# Side-chain replacements in an antibody Fv against a bacterial ACT domain-containing protein

The target is a bacterial ACT domain-containing protein: MALFTMQVSLPDRPGSLGMLASAIGSAGADIRGLEVLKSEGGTGYDQITVAVPGTDPSDLVEILNSIGGVEVLSIEPVAN

The starting Fv, with heavy (HC) and light (LC) chains each numbered sequentially, is: VH: EVQLQQSGAELVKPGASVKLSCTASGFTAPIDWSHWVKQRPEQGLEWIGRIILLIGSTKYDPKFQGKATITADTSSNSAYLQLSSLTSEDTAVYYCSRSENALSVDYWGQGTLVTVSA VL: DIQMTQSPSSLSASLGGKVTITCKASQDIDEILAWYQHKPGKGPRLLIHYADRLEPGIPSRFSGSGSGRDYSFSISNLEPEDIATYYCLQLDDGYTFGGGTKLEIK

Predicted complex (target, then binder):
């Protein structure tokens, strides 16, 4: 597995983070950290550190972007 | 109960193409992964590729790039494997599978025999 | 590409005995490895996931262990129904089966 830090926007309402976490798990990724950055105009912004199978997070990003109101704004590898 | 039903055996000529189907019932995961696996006579299992049904994203083992094409129809809960430019090396049993995440391959079909013969 | 080397390719054992099959990965796969039983005319059956986690409904005489690159699978108290071919599968980076082990009971 490889570590990535991503920034994600999602609807700022109850249940949105739980749905996001379930989708991350279904992609085979393991959440290693989460930081709520801000909420603005009904949209929440989180920074999430994930361990991803292999070295390519493209499936994770594509799955998350398919969810209504969710967007992966950035994703960067975590250097050792 | 999860059941995967594969299409029937195929007898085809070299150079032709074939499209195999796999329909799932009782499988209700929000994220749905479908795999295809090949087994030649007296040989082991080879992973061909997989599709994420929700988004249509595919990945293939490099040996099957250009040979295999995996598609899906979410409305019928079906996945398909198309094999092109058939040769005798393509004679095999082909298995489909379904899982709810990237790190498991849980449910399997009964297999479809493809015979490529002049 | 992760390669999986499974040993032995075939083996024969007595009823009630124990067998051990090994798989070696070309790199560390973080215990993301499954074991399957395959009988002619049927789809593969998942026995063990995450190297050592027995699937629901699978008898406890099946077991798995290992870490890093080196993994083992064992069947104790062999029964006639255990005649099959067994495969490991790595799922850490892509999907790669081991070459398989054909088990016969003498």
């Amino acid at each position: 597995m490889a570590l990535f830090t991503m920034q994600v926007s999602l609807p700022d309402r109850p249940g949105s983070l739980g749905m996001l976490a379930s989708a991350i798990g279904s992609a085979g990724a393991d959440i290693r950290g989460l930081e709520v950055l801000k909420s603005e105009g009904g949209t929440g912004y989180d920074q999430i550190t994930v361990a991803v199978p292999g070295t390519d997070p493209s499936d994770l990003v594509e799955i998350l972007n398919s969810i209504g109101g969710v967007e992966v704004l950035s994703i960067e590898p975590v250097a050792n | 109960e999860v059941q995967l039903q594969q299409s029937g055996a195929e007898l085809v000529k070299p150079g032709a193409s074939v499209k195999l189907s796999c329909t799932a019932s009782g499988f209700t995961a929000p994220i749905d992964w479908s795999h295809w696996v090949k087994q030649r006579p007296e040989q082991g299992l080879e992973w061909i590729g997989r599709i994420i049904l929700l988004i249509g994203s595919t990945k293939y083992d490099p040996k099957f790039q250009g040979k295999a094409t995996i598609t899906a129809d979410t409305s019928s809960n079906s996945a398909y494997l198309q094999l092109s430019s058939l040769t005798s090396e393509d004679t095999a049993v082909y298995y489909c599978s379904r899982s709810e995440n990237a790190l498991s391959v849980d449910y399997w079909g009964q297999g479809t025999l493809v015979t490529v013969s002049a | 590409d992760i390669q999986m080397t499974q040993s032995p390719s075939s083996l024969s054992a007595s009823l009630g005995g124990k067998v051990t099959i090994t798989c070696k990965a070309s790199q560390d796969i973080d215990e993301i490895l499954a074991w399957y039983q395959h009988k002619p005319g049927k789809g593969p059956r998942l026995l063990i996931h995450y190297a050592d986690r027995l699937e629901p409904g699978i008898p406890s005489r099946f077991s798995g262990s290992g870490s890093g690159r080196d993994y083992s699978f064992s069947i104790s108290n062999l029964e006639p129904e255990d005649i099959a071919t067994y495969y490991c599968l790595q799922l850490d980076d892509g999907y790669t089966f081991g070459g398989g082990t054909k088990l016969e009971i003498k």

All structures and binding effects described here come from computation, not from experiment.

## Trial 1. LC D92Y

LC D92, in CDR-L3, forms a backbone-to-backbone hydrogen bond with target G54. Tyrosine here is predicted to strengthen binding, and the variant becomes the current lead. LC Y92 keeps that bond, adds another to the target M1 backbone and lies against M1, P53 and G54, although LC I32 loses contact with M1. The ring probably covers this largely nonpolar patch better than a short carboxylate can.

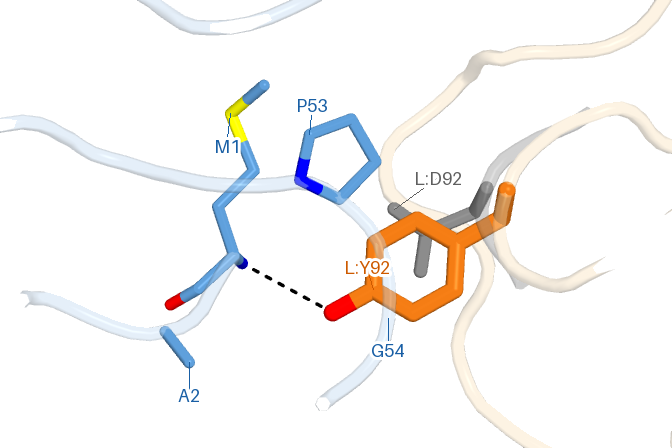
LC D92Y beside target M1, A2, P53 and G54, with the old side chain gray, the new one orange and target residues blue. In every panel, a dashed line is a polar contact in that particular model; the text goes by what most predictions agree on, which may be fewer bonds.

## Trial 2. HC I31V + HC S57K

HC I31 (CDR-H1) rests on target S26 and I63, and HC S57 (CDR-H2) hydrogen-bonds to target E62. Predicted affinity rises, and both replacements are carried forward. Valine retains the isoleucine's contacts. Lysine hydrogen-bonds to target S58 and forms salt bridges with D59 and E62, while HC K59 gives up its own bridge to target D59. A positive charge plausibly suits this acidic helix, though this trial cannot apportion the gain.

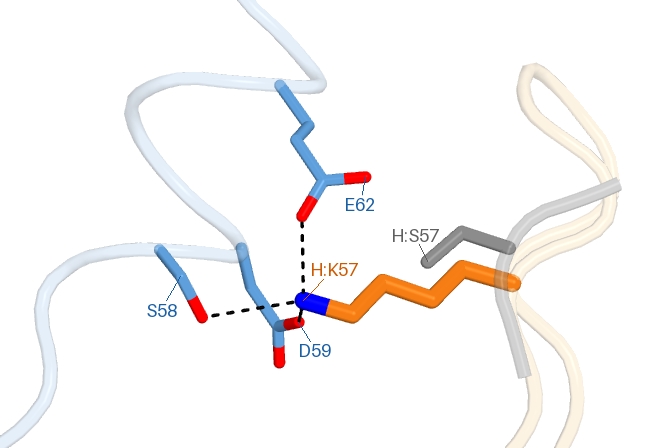
HC S57K with target S58, D59 and E62.

## Trial 3. HC I52E + LC Y92M

HC I52 (CDR-H2) sits against target D59 and I63, while LC Y92 covers target M1, P53 and G54. The pair is predicted to impair binding severely and is discarded. No reliable pose emerges, so new contacts cannot be assigned. A carboxylate near target D59 and loss of the tyrosine ring are both possible causes.

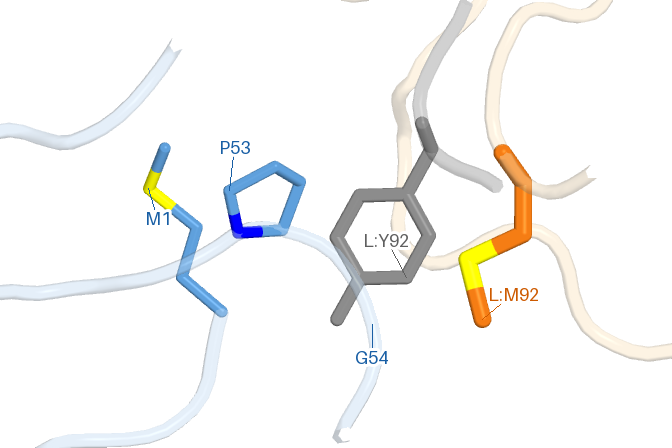
LC Y92M with target M1, P53 and G54.

## Trial 4. HC L54N + HC N101T

HC L54 (CDR-H2) only grazes target I63 and S66, and HC N101 (CDR-H3) lies against target S26. The modelled interaction gets stronger, making this variant the current lead. HC N54 has no persistent target contact, and HC T101 still meets S26. The contacts do not explain the gain, and neither replacement can be credited alone.

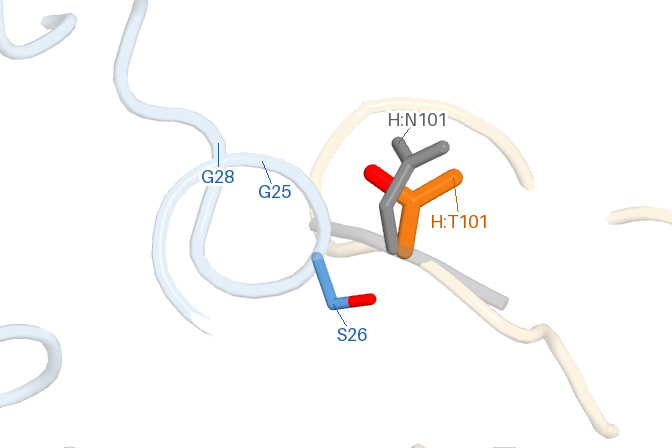
HC N101T with target G25, S26 and G28.

## Trial 5. LC D30Y + LC D93E

LC D30 (CDR-L1) hydrogen-bonds to the target M1 backbone, and LC D93 (CDR-L3) touches target G54. Predicted affinity is essentially unchanged, so the current lead stays. Tyrosine trades the hydrogen bond for packing on M1, while the longer glutamate keeps G54 and adds a hydrogen bond to target T55. These changes may be minor or may cancel.

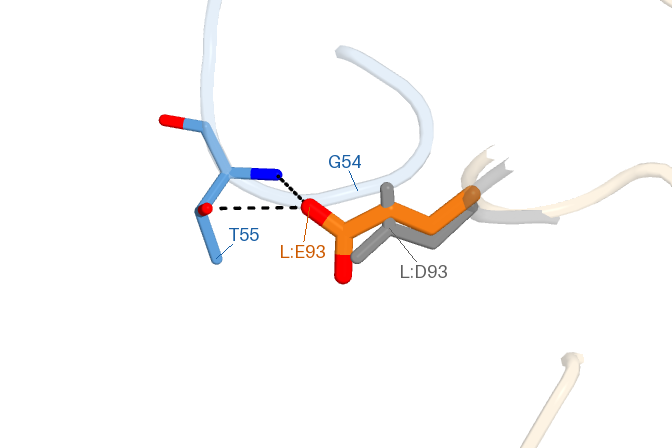
LC D93E with target G54 and T55.

## Trial 6. HC V31I + HC K57S

HC V31 contacts target S26 and I63, and HC K57 engages target S58, D59 and E62. Restoring both starting residues is predicted to weaken binding, and the variant is dropped. Isoleucine makes the same contacts as valine, but serine offers only a hydrogen bond to E62. HC K59 picks up target S58 and D59, apparently without making good the loss.

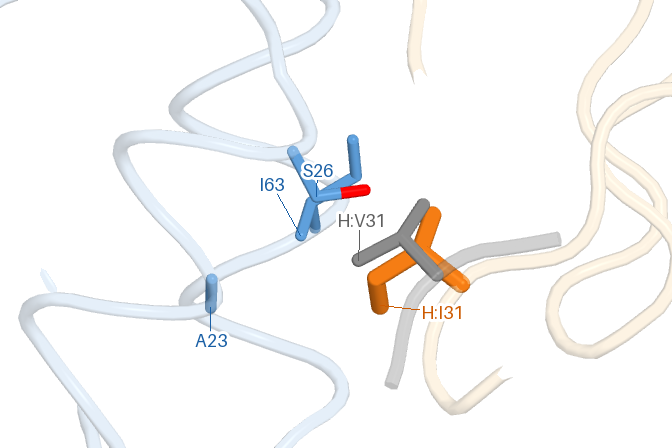
HC V31I with target A23, S26 and I63.

## Trial 7. HC K57S

This replacement isolates HC K57, which bridges target D59 and E62 and hydrogen-bonds to S58. Predicted affinity falls, so lysine is retained. Serine again bonds only to E62, and HC K59 regains its salt bridge with D59. The lysine at HC 57 therefore matters in its own right, probably because its long, charged side chain reaches both carboxylates.

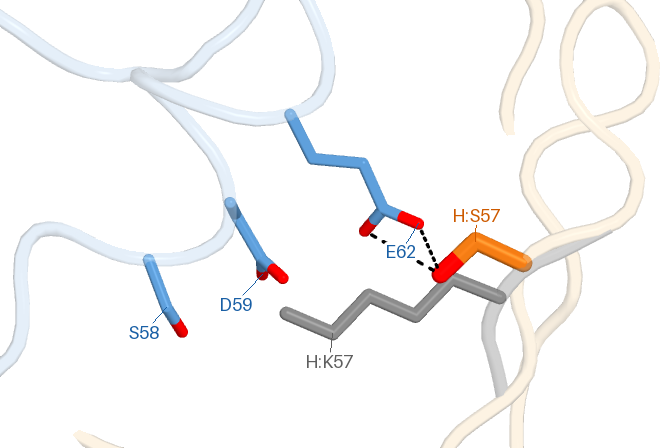
HC K57S with target S58, D59 and E62.

## Trial 8. HC I52H

HC I52 packs against D59 and I63 on the target helix. With histidine, the modelled interaction gets much weaker, and the current lead stands. The ring keeps I63 but loses D59; HC V31 also separates from target S26 and I63, and HC W33 from target A27. A flat, polar ring seems to fit poorly in the isoleucine's space, disturbing neighboring CDR-H1.

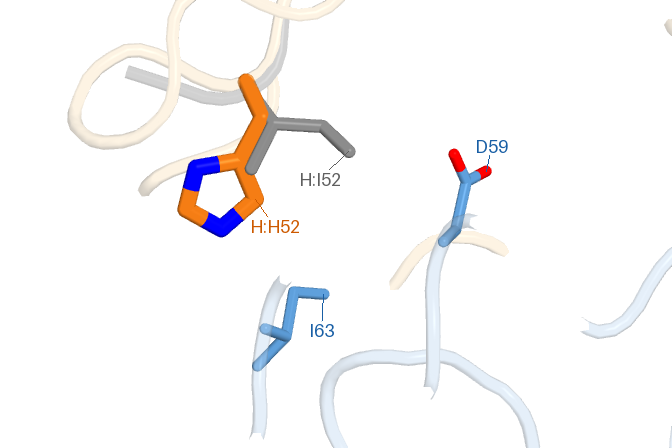
HC I52H with target D59 and I63.

## Trial 9. HC L103A + LC D93K

HC L103 (CDR-H3) lies on target loop residues G28 and P53, and LC D93 touches target G54. Together the replacements are predicted to impair binding, and neither is kept. Alanine has no lasting target contact, whereas lysine still touches G54. Lost nonpolar packing is a likely cause, but the charge reversal could also contribute.

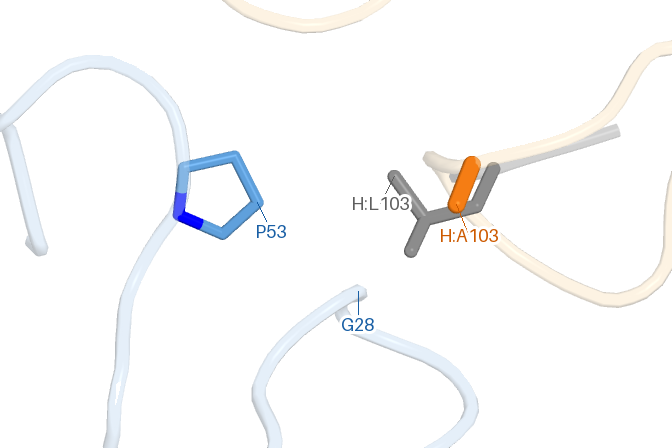
HC L103A with target G28 and P53.

## Trial 10. HC W33R + HC T101N

HC W33 (CDR-H1) hydrogen-bonds to the target S26 backbone and contacts A27 and I63, while HC T101 rests on S26. Predicted affinity falls sharply, and the pair is rejected. Arginine preserves only the hydrogen bond, and asparagine merely brushes target G25, S26 and G28. Exchanging an aromatic ring for a flexible, charged group may be costly here, although the effects are not separated.

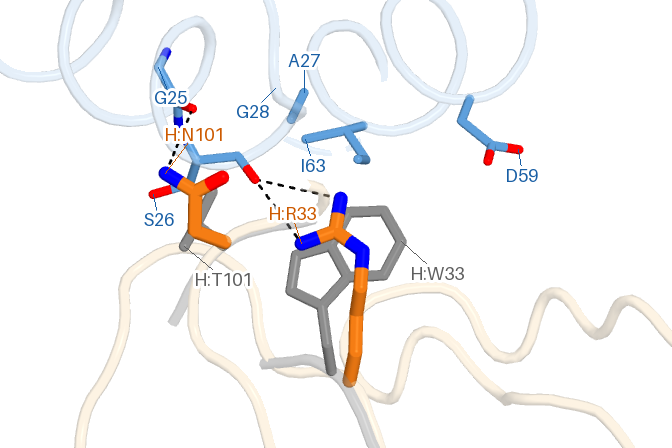
HC W33R + HC T101N with target G25, S26, A27, G28, D59 and I63.

## Trial 11. HC I52F + LC Y92M

HC I52 contacts target D59 and I63, and LC Y92 spans target M1, P53 and G54. The modelled interaction becomes far weaker, leaving the current lead in place. As in trial 3, there is no dependable pose. Phenylalanine may be too bulky for HC 52, but both trials share LC Y92M, which could also be responsible.

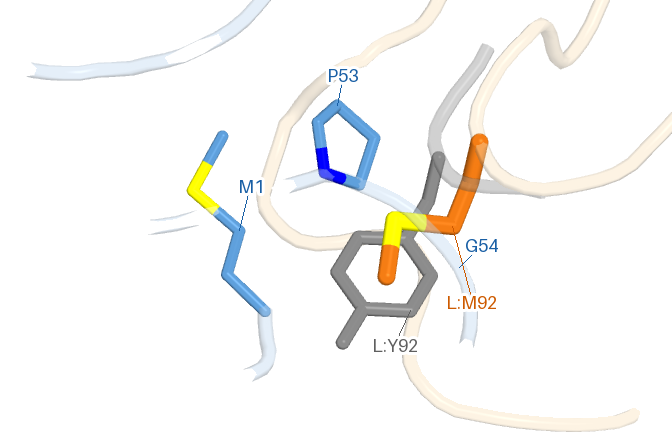
LC Y92M with target M1, P53 and G54.

## Trial 12. HC I52Q + HC A102L

HC I52 rests on target D59 and I63, and HC A102 (CDR-H3) shares a backbone hydrogen bond with target S26. This combination is predicted to weaken binding greatly and is set aside. The pose shifts: glutamine hydrogen-bonds to target S66, leucine keeps the backbone bond and reaches A27, D59 and I63, and HC W33 loses its bond to S26. The new contacts seem to reflect displacement more than a better fit.

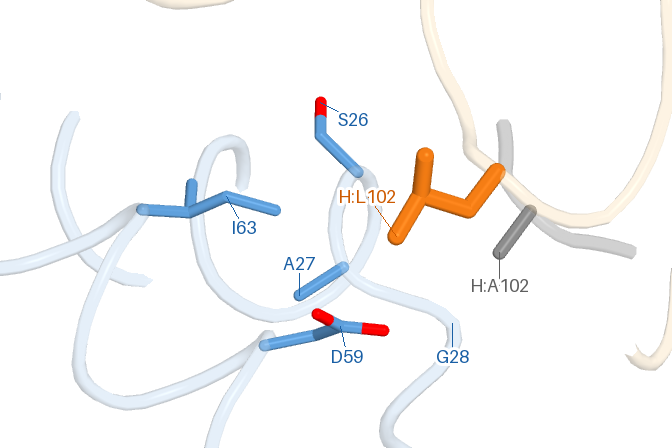
HC A102L with target S26, A27, G28, D59 and I63.

## Trial 13. HC W33Y

HC W33 bonds to the target S26 backbone and lies against A27 and I63. Tyrosine leaves predicted affinity about level and is not adopted. It keeps the hydrogen bond and packs on S26 in place of A27 and I63. Alongside trial 10, this suggests that an aromatic hydrogen-bond donor matters more than the tryptophan's exact contacts.

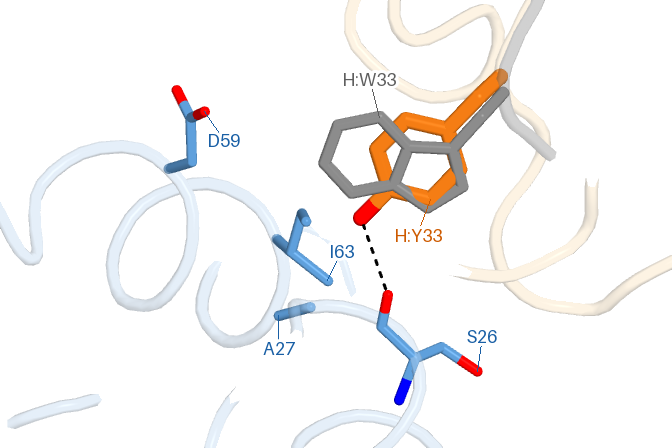
HC W33Y with target S26, A27, D59 and I63.

## Trial 14. HC K57P + HC A102I

HC K57 pairs with target D59 and E62 and bonds to S58, while the HC A102 backbone bonds to target S26. The modelled interaction weakens drastically, and the current lead is kept. Proline only touches target E62 and S66, and isoleucine retains the backbone bond and adds A27. HC R50 also loses its salt bridge with D59, so forfeited charge pairing probably explains part of the drop.

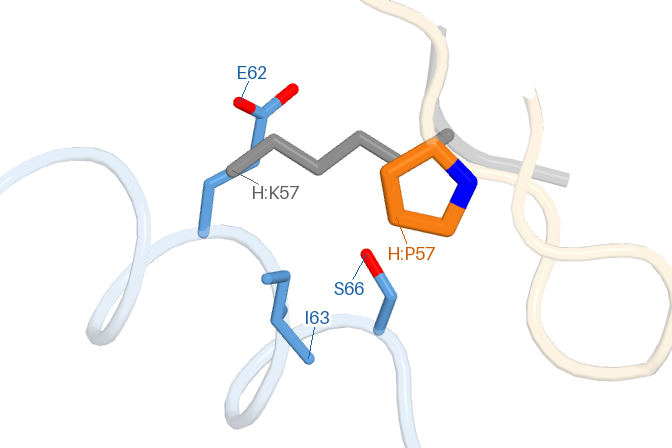
HC K57P with target E62, I63 and S66, the old binder overlaid on the new pose.

## Trial 15. HC I52L + HC L103M

HC I52 meets target D59 and I63, and HC L103 meets target G28 and P53. Predicted affinity falls steeply, so neither replacement is carried forward. Methionine preserves both loop contacts, but HC L52 loses D59, and HC I55 moves from target E62 to I63 and S66. HC 52 may need isoleucine's particular branching as well as its hydrophobicity, though an effect of methionine is not excluded.

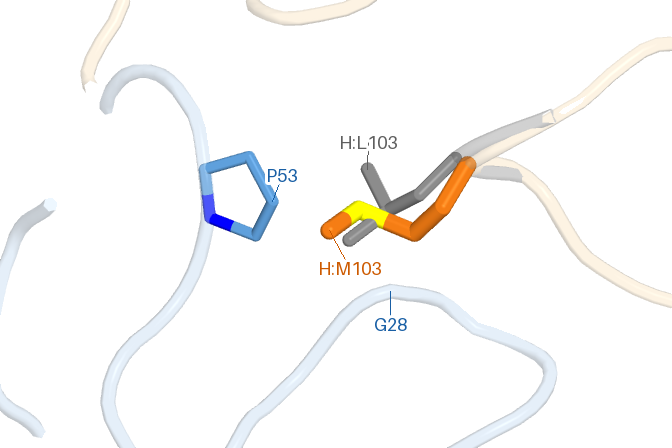
HC L103M with target G28 and P53.

## Trial 16. HC V31N + LC Y92N

HC V31 touches target S26 and I63, and LC Y92 engages target M1, P53 and G54. The two asparagines are predicted to impair binding and are not retained. HC N31 loses I63, and LC N92 keeps only the backbone bond to G54. Small polar side chains probably cover these nonpolar surfaces poorly, with each site's share unresolved.

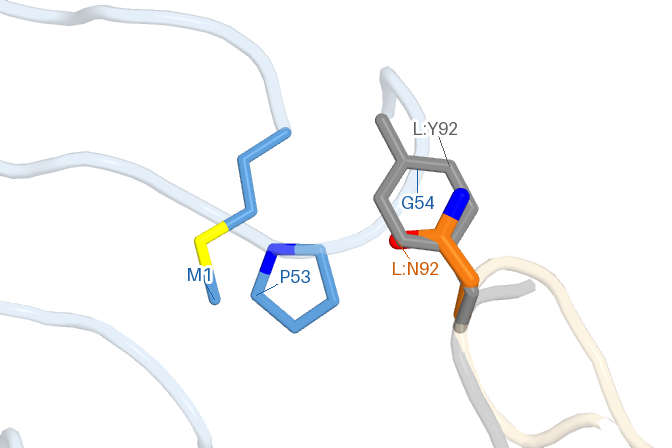
LC Y92N with target M1, P53 and G54.

## Trial 17. LC D30N

LC D30 hydrogen-bonds to the target M1 backbone. The modelled interaction is about as strong with asparagine, and the current lead remains. The amide rests against M1 without the hydrogen bond. Consistent with trial 5, neither that bond nor the negative charge appears essential.

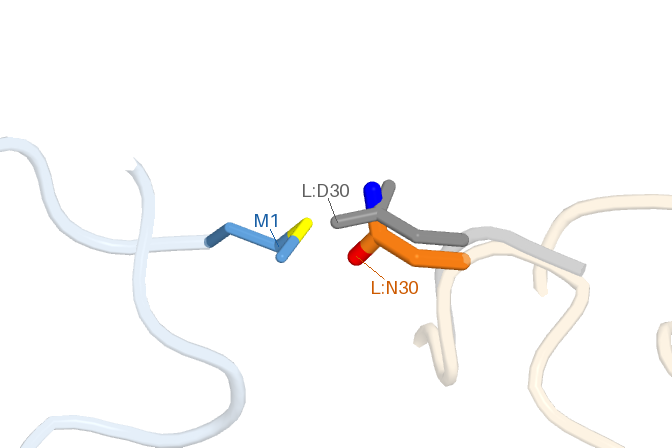
LC D30N with target M1.

## Trial 18. HC I55L + HC A102P

HC I55 (CDR-H2) lies against target E62, and HC A102 forms its backbone bond with target S26. Predicted affinity falls, and the variant is dropped. Leucine adds target I63 as HC I52 loses it. Proline, which has no backbone NH, touches target A27 and G28, but the backbone bonds to S26 from both HC 102 and HC E100 disappear. Their loss may outweigh the added packing.

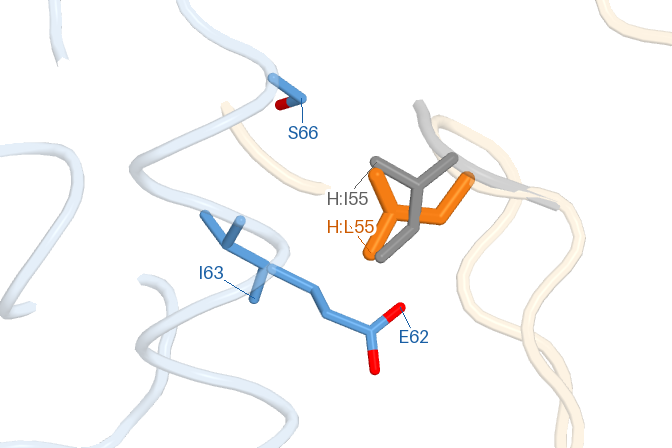
HC I55L with target E62, I63 and S66.

## Final design and interface preferences

The best design is that of trial 4, carrying HC I31V + HC L54N + HC S57K + HC N101T + LC D92Y. Its interface is modelled with confidence, and it is predicted to bind far more strongly than the starting Fv.

Final sequence: VH: EVQLQQSGAELVKPGASVKLSCTASGFTAPVDWSHWVKQRPEQGLEWIGRIILNIGKTKYDPKFQGKATITADTSSNSAYLQLSSLTSEDTAVYYCSRSETALSVDYWGQGTLVTVSA VL: DIQMTQSPSSLSASLGGKVTITCKASQDIDEILAWYQHKPGKGPRLLIHYADRLEPGIPSRFSGSGSGRDYSFSISNLEPEDIATYYCLQLYDGYTFGGGTKLEIK

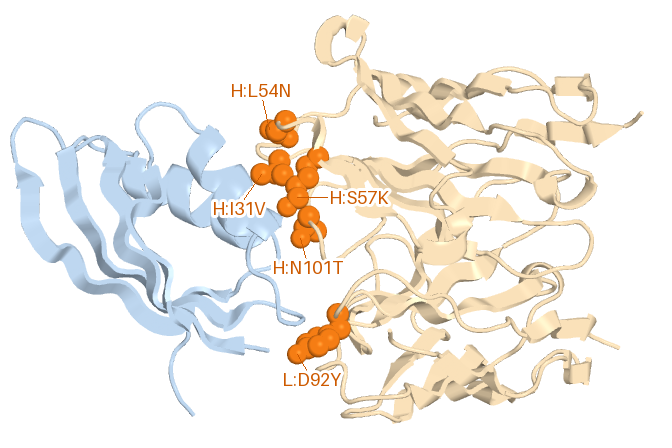
The final complex, with the target pale blue, the binder pale orange and side chains that differ from the start as orange spheres.

On the target helix bearing D59, E62 and I63, the predictions favor positive charge from HC K57 and HC R50, with nonpolar packing from HC I52 and a small branched residue at HC 31. Around target S26, they favor an aromatic hydrogen-bond donor at HC 33, either tryptophan or tyrosine, and intact backbone bonds from HC E100 and HC A102. The target loops at M1, G28, P53 and G54 appear best covered by LC Y92 and HC L103, whereas LC D30 tolerates change.

The predictions most clearly disfavor replacing HC I52: every variant that does so fares far worse, although only histidine is tested alone. They also argue against removing the lysine at HC 57. Evidence from paired replacements further cautions against arginine at HC 33, larger side chains or proline at HC 102, alanine at HC 103 and loss of the ring at LC 92.